Engineer: The target is a putative pre-16S rRNA nuclease from Bacteroidota: MGRIIAIDYGRKRTGIAATDILQMIANGVATVPSGEVVKYLSDYISREPVDLFVVGLRKQMNNEPSENMKYVEAFVTHLKRTIPSIPVTYYDERFTSVLAHKAMLEGGLKKKKRQDKGLVDEISAVIILQAYLESKKYQL

The starting nanobody, numbered sequentially along its chain, is: EVQLVESGGGLVQPGRSLTLSCAASGFISSYNRVGWYRQAPGKQRELVAAIVNDKPHYADSVKGRFTISRDNAKNSIYLQMNSLRPEDTALYYCAALKWSSWKGYWGQGTQVTVSS

In silico complex, binder last:
């Protein structure tokens, strides 16, 4: 039994969250430069058991790719080549509570907390992971 | 549906011991993954100890001091906490999951306070 890792991939910085080994809770892990994410995850899995990578994905409301989506797809291609032993899945954020929670979080953050962009990126990854865990509860 | 009820929390002096209990309303033997979590004020909830397929796992901060156990006959999960420190102060939660289920169950928590 391993952790589930959520990845909120951005052009410059990427937020990372992980579950515990029972997959009950989601916690922020790190914010890393986006060019270093695969290296970071390779190191992480050498120390922690991981079952799944979940990559947050936003498409436009008309289901067309956003500009950020090409960077996400390139990242996922690199991740699958480098760590083929762990499956990767996308989590669609468009019509879920993830977007609502992110909007409320960003609108509710105080000015000084918004200046800590690493904290915002980690919280976004936690929201993705929490939503993913919740969606699994209703599949069976 | 299972309900989990924690007990055994309280105020204790540093260096002392405390045993937490978690009583289940269903058959706890149906759950292959059980654990104790804690949440200190202003901090995120964290896993403290777990049993997965009869194998115990511990957070680094409690290894050697805490022991998780289960007693299927008494339908209970325990956490023996030795050499308690002020940083162990938290609300402690019991949790349980079935083999093929993604749905886990939480207790409501029992407070442990370690101070002089």
């Amino acid at each position: 039994m391993g952790r589930i890792i959520a990845i909120d991939y951005g052009r410059k910085r990427t937020g990372i969250a992980a579950t515990d080994i029972l997959q009950m809770i989601a916690n922020g892990v790190a914010t890393v430069p986006s060019g270093e994410v695969v290296k970071y995850l390779s190191d992480y899995i050498s120390r922690e058991p991981v079952d799944l990578f979940v990559v947050g994905l936003r498409k436009q409301m008309n289901n067309e790719p956003s500009e950020n989506m090409k960077y996400v797809e390139a990242f996922v291609t690199h991740l699958k080549r480098t760590i083929p032993s762990i499956p990767v899945t996308y989590y669609d954020e468009r019509f879920t509570s993830v977007l609502a929670h992110k909007a409320m979080l960003e609108g509710g953050l105080k000015k000084k907390k918004r200046q800590d962009k690493g904290l915002v990126d980690e919280i976004s990854a936690v929201i993705i992971l929490q939503a993913y865990l919740e969606s699994k509860k209703y599949q069976l | 549906e299972v309900q989990l009820v924690e007990s055994g929390g309280g105020l204790v002096q540093p260096g002392r011991s405390l045993t937490l209990s978690c009583a289940a309303s269903g058959f706890i033997s149906s759950y292959n993954r059980v654990g104790w979590y804690r949440q200190a004020p202003g901090k995120q909830r964290e896993l403290v100890a777990a049993i997965v397929n009869d194998k115990p796992h511990y957070a680094d901060s409690v290894k050697g001091r805490f022991t998780i156990s289960r007693d299927n006959a008494k339908n209970s999960i325990y956490l023996q906490m030795n050499s308690l420190r002020p940083e162990d102060t938290a609300l402690y939660y019991c949790a349980a999951l079935k083999w093929s289920s993604w749905k886990g169950y939480w207790g409501q928590g029992t407070q442990v306070t370690v101070s002089s």

Analyst: All structures and binding effects here are computed predictions, not experimental measurements.

Engineer: The first mutant changes the binder's arginine 33 to proline and tyrosine 105 to phenylalanine. Arg33, in CDR1, rests against target Met1 and Leu22, while Tyr105, in CDR3, grazes target Met24. Is the pair likely to strengthen binding?

Analyst: No, it is predicted to weaken it greatly, and no reliable bound arrangement emerges. Proline may distort the backbone, but the two effects cannot be separated.

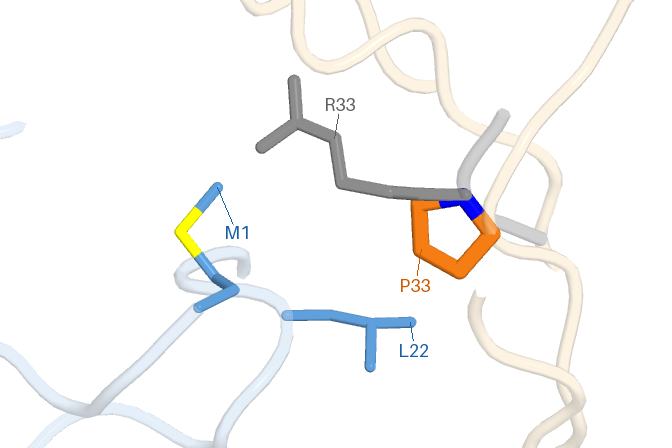
Arginine 33 to proline beside target Met1 and Leu22, with the old side chain gray, the new one orange and target residues blue. These views use one predicted model apiece and draw its polar contacts as dashes; a bond that most other predictions lack is treated as absent in the text.

Engineer: Next come arginine 33 to tyrosine and tryptophan 102 to lysine. Trp102, in CDR3, lies against target Ile4, Gln23 and Lys136. Tighter or looser binding?

Analyst: Far looser, by prediction, with no dependable placement on the target. Lysine removes a broad aromatic surface and may bring positive charge near target Lys136, though either mutation could be responsible.

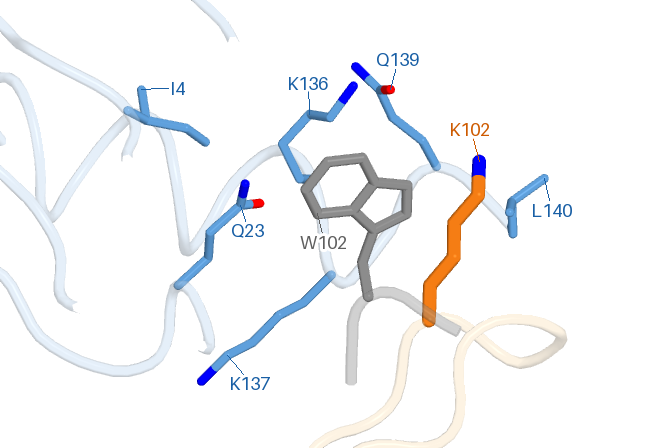
Tryptophan 102 to lysine, overlaid on the incumbent's pose, near target Ile4, Gln23, Lys136 and Lys137.

Engineer: Could you tell me whether arginine 33 to tyrosine alone, at the contact with target Met1 and Leu22, tends to improve or spoil binding?

Analyst: It tends to spoil predicted binding badly, leaving the docking uncertain. A large, rigid ring may not fit there. This mutation could account for the previous loss by itself, so the effect of Lys102 remains unknown.

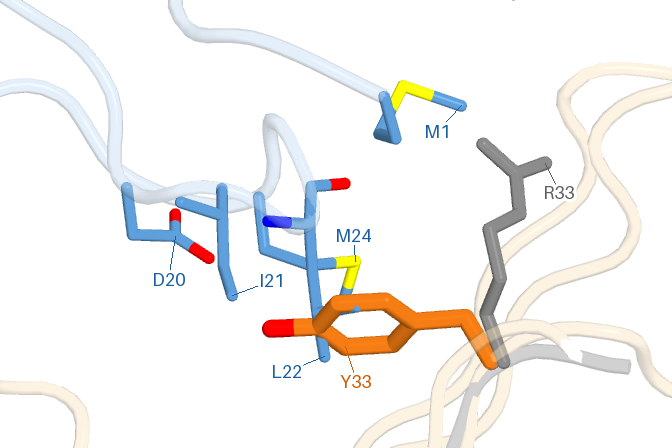
Arginine 33 to tyrosine, overlaid on the incumbent's pose, near target Met1, Asp20 and Leu22.

Engineer: In CDR2, His57 touches target Ile21. Is binding lost on changing histidine 57 to tyrosine?

Analyst: No, modelled binding is about the same. Tyr57 still meets Ile21, and binder Leu47 adds a contact with target Leu22. Either ring seems able to cover the isoleucine. Without a clear gain, the incumbent keeps histidine.

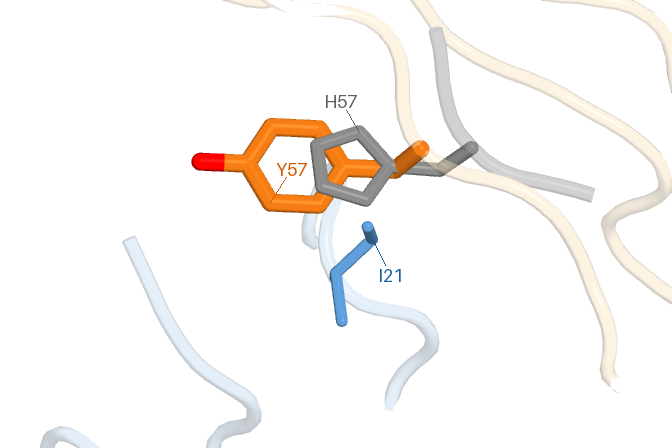
Histidine 57 to tyrosine beside target Ile21.

Engineer: Ala95 and Gly104, both in CDR3, only brush target Met24. Is changing alanine 95 to leucine and glycine 104 to alanine likely to strengthen binding?

Analyst: No, the prediction is weaker binding, with no trustworthy pose. Added bulk may crowd the space around Met24, but this pair does not show which position matters.

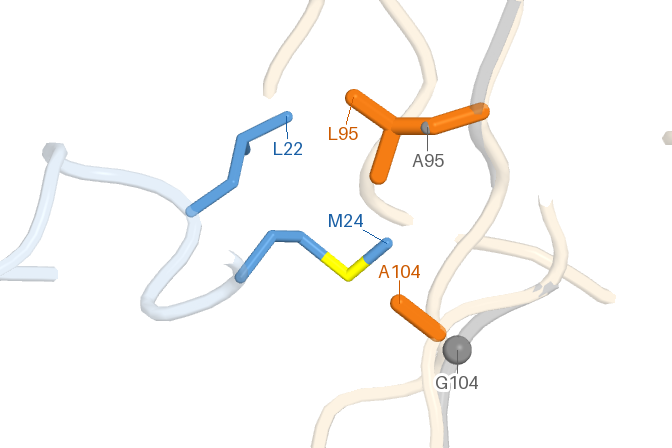
Alanine 95 to leucine and glycine 104 to alanine, overlaid on the incumbent's pose, near target Leu22 and Met24.

Engineer: Leu97, in CDR3, sits against target Leu22 and Met24. Tighter or looser after changing leucine 97 to tyrosine?

Analyst: Much looser, as computed, and the new contacts cannot be assigned with confidence. The ring is perhaps too wide and stiff to settle against those two side chains.

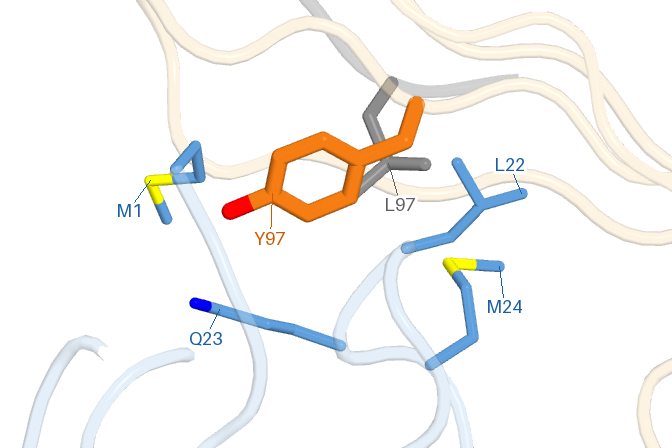
Leucine 97 to tyrosine among target Met1, Leu22, Gln23 and Met24.

Engineer: Does changing tyrosine 105 to lysine, where the binder just skims target Met24, tend to improve or spoil binding?

Analyst: It seems to do neither in the predictions. Lys105 skims Met24 too, and binder Lys103 gains a contact with target Lys137. Position 105 probably contributes little to the interface. The mutation is not kept.

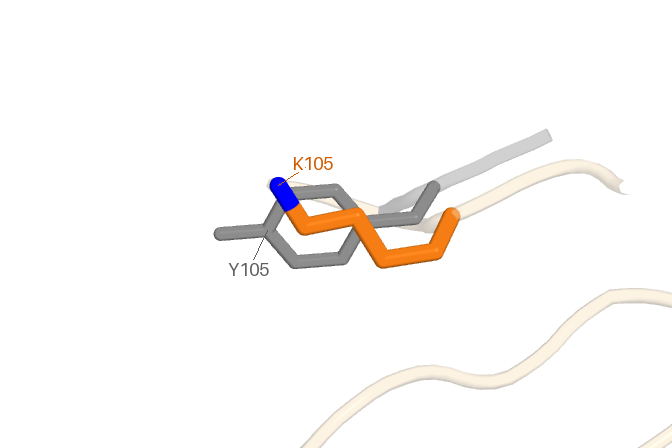
Tyrosine 105 to lysine, with no target residue close enough to draw.

Engineer: Now take arginine 33 to serine with serine 100 to isoleucine. Arg33 meets target Met1 and Leu22, while Ser100, in CDR3, hardly reaches target Leu140. Is binding lost?

Analyst: Yes, predicted binding declines steeply, and the complex has no convincing geometry. Serine may be too small and polar to cover Met1 and Leu22, although Ile100 could share the blame.

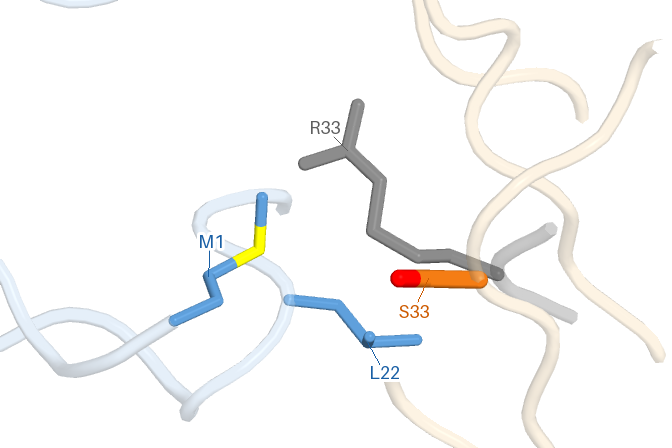
Arginine 33 to serine beside target Met1 and Leu22.

Engineer: Ala50, in CDR2, contacts target Leu22, and binder Trp102 contacts target Ile4, Gln23 and Lys136. Is changing alanine 50 to phenylalanine and tryptophan 102 to histidine likely to strengthen binding?

Analyst: No, binding is expected to be far weaker, and the binder's position becomes uncertain. Phenylalanine might overfill the space beside Leu22, or the smaller, more polar histidine might cover its patch poorly. Neither is isolated here.

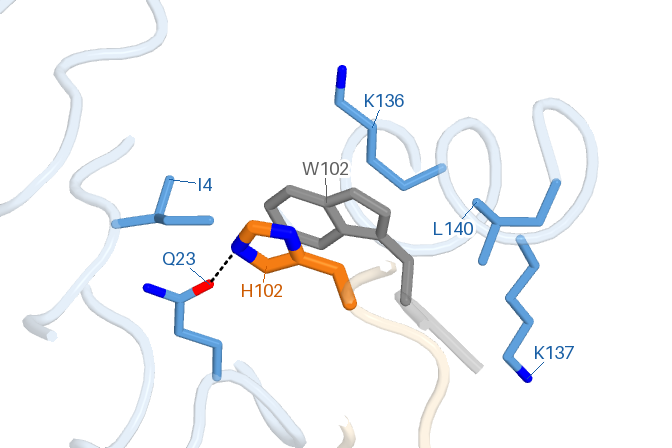
Tryptophan 102 to histidine near target Ile4, Gln23, Lys136 and Lys137.

Engineer: Binder Gly104 has only a glancing contact with target Met24. Tighter or looser after changing glycine 104 to tyrosine?

Analyst: Far looser in the prediction, with no credible bound structure. There may be no room for a ring, or the loop may need a backbone shape that glycine adopts most easily.

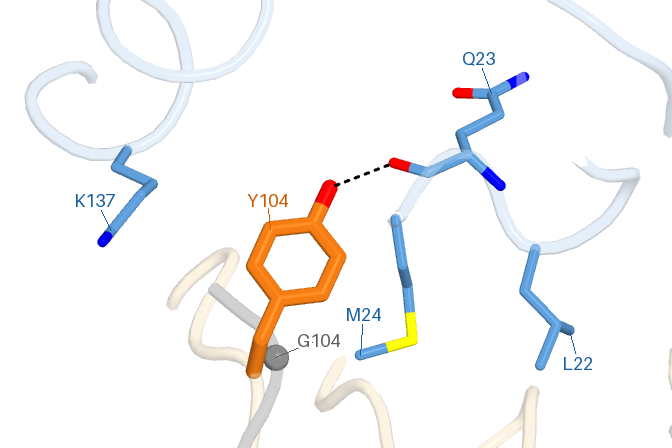
Glycine 104 to tyrosine near target Leu22, Gln23, Met24 and Lys137.

Engineer: I would like to know whether changing alanine 50 to aspartate, where the binder's methyl group meets target Leu22, tends to improve or spoil binding.

Analyst: It is predicted to spoil it severely, and no pose is reliable. Burying a charge against leucine probably costs the aspartate its surrounding water without offering a polar partner.

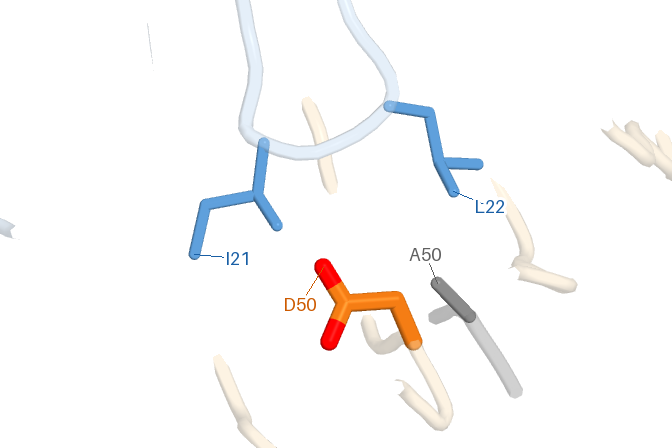
Alanine 50 to aspartate beside target Ile21 and Leu22.

Engineer: Back at the light contact with target Met24, is binding lost on changing only glycine 104 to alanine?

Analyst: Yes, computed binding declines, though less than with tyrosine, and the docking is again unresolved. Even a methyl group appears to crowd the site or strain the loop. That could explain the earlier pairing with Leu95, whose own effect stays unknown. The starting design is still the incumbent.

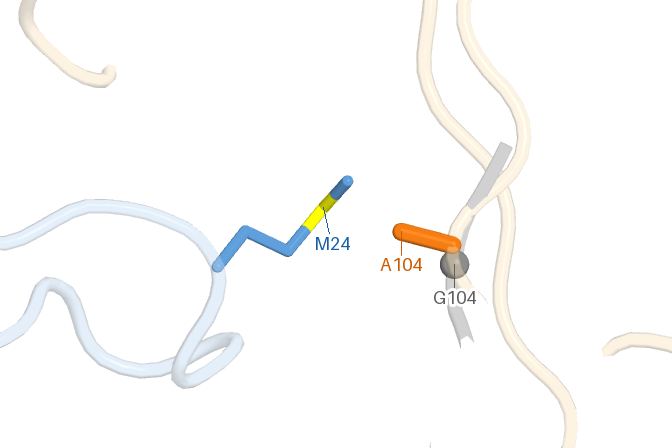
Glycine 104 to alanine beside target Met24.

Engineer: Binder Leu97 makes nonpolar contacts with target Leu22 and Met24. Is changing leucine 97 to arginine likely to strengthen binding?

Analyst: Yes, it is predicted to, and this mutant becomes the incumbent. Arg97 still lies against Met24 and now hydrogen-bonds to the backbone of Leu22. Its slender, flexible stem probably preserves packing where tyrosine's ring could not, while its tip reaches a backbone oxygen.

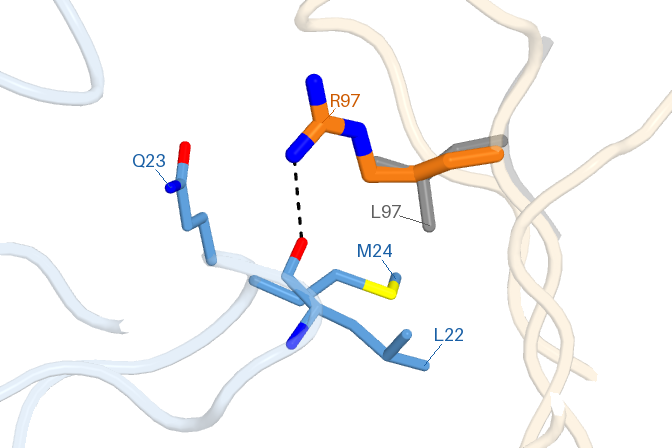
Leucine 97 to arginine beside target Leu22, Gln23 and Met24.

Engineer: With Arg97 in place, consider arginine 33 to leucine, at the contact with target Met1 and Leu22. Tighter or looser?

Analyst: Tighter, as modelled, so Leu33 joins Arg97 in the incumbent. It touches the same two target residues. Leucine plausibly matches their greasy surfaces without arginine's charge, tyrosine's bulk or proline's backbone constraint, and covers more than serine can. Those other substitutions lack Arg97, however, so the comparison is imperfect.

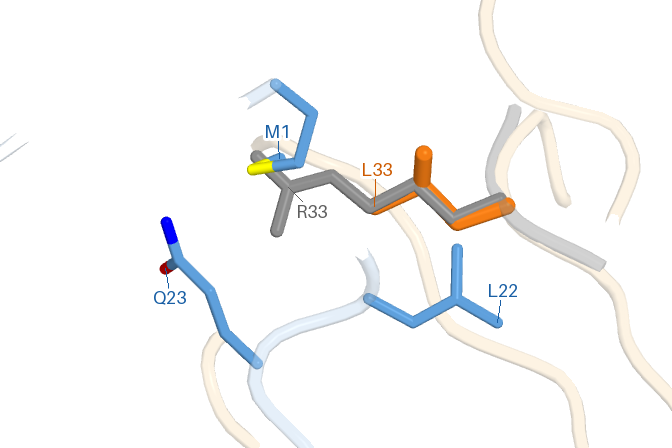
Arginine 33 to leucine beside target Met1, Leu22 and Gln23.

Engineer: In this incumbent's CDR3, Trp99 leans on target Met1, and Trp102 on target Ile4, Leu133, Lys136 and Lys137. Does changing tryptophan 99 to serine and tryptophan 102 to tyrosine tend to improve or spoil binding?

Analyst: It tends to improve predicted binding, and both mutations are kept. Tyr102 retains the same partners, Ser99 makes no consistent target contact, and binder Gln44 loses its hydrogen bond to target Asn27. These contacts do not explain the gain, and neither mutation can be credited alone.

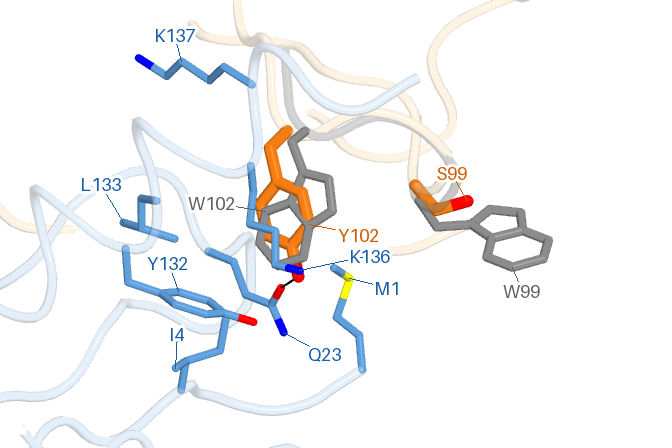
Tryptophan 99 to serine and tryptophan 102 to tyrosine near target Met1, Ile4, Leu133, Lys136 and Lys137.

Engineer: Which design ranks highest overall?

Analyst: The one carrying Leu33, Arg97, Ser99 and Tyr102. It is predicted to bind far better than the start, with a confidently modelled interface. Its sequence is: EVQLVESGGGLVQPGRSLTLSCAASGFISSYNLVGWYRQAPGKQRELVAAIVNDKPHYADSVKGRFTISRDNAKNSIYLQMNSLRPEDTALYYCAARKSSSYKGYWGQGTQVTVSS

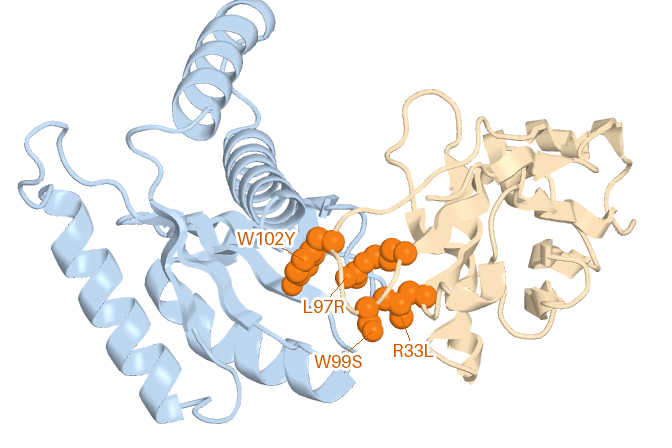
The whole final complex, with the target pale blue, the binder pale orange and side chains that differ from the start as orange spheres.

Engineer: What does this target want from a binder?

Analyst: The predictions favor close, mostly nonpolar coverage of the target loop from Asp20 to Ile25. The binder's framework supplies much of it through Tyr37, Leu47 and Trp106. Binder Tyr37 also hydrogen-bonds to target Asp20, and binder Arg45 makes a backbone hydrogen bond with target Asn27. None of these positions is varied, so their importance is inferred from contacts.

In the binder's CDRs, the predictions favor a medium aliphatic side chain at 33 against target Met1 and Leu22, and a long, flexible hydrogen-bond donor at 97. Tyrosine or tryptophan at 102 covers target Ile4 and the helix bearing Leu133, Lys136 and Lys137. Position 57 accepts histidine or tyrosine, 105 accepts tyrosine or lysine, and 99 need not be tryptophan, at least alongside Tyr102. They also favor keeping alanine at 50 and glycine at 104, and avoiding tyrosine at 33 or 97, a negative charge at 50 and added bulk at 104.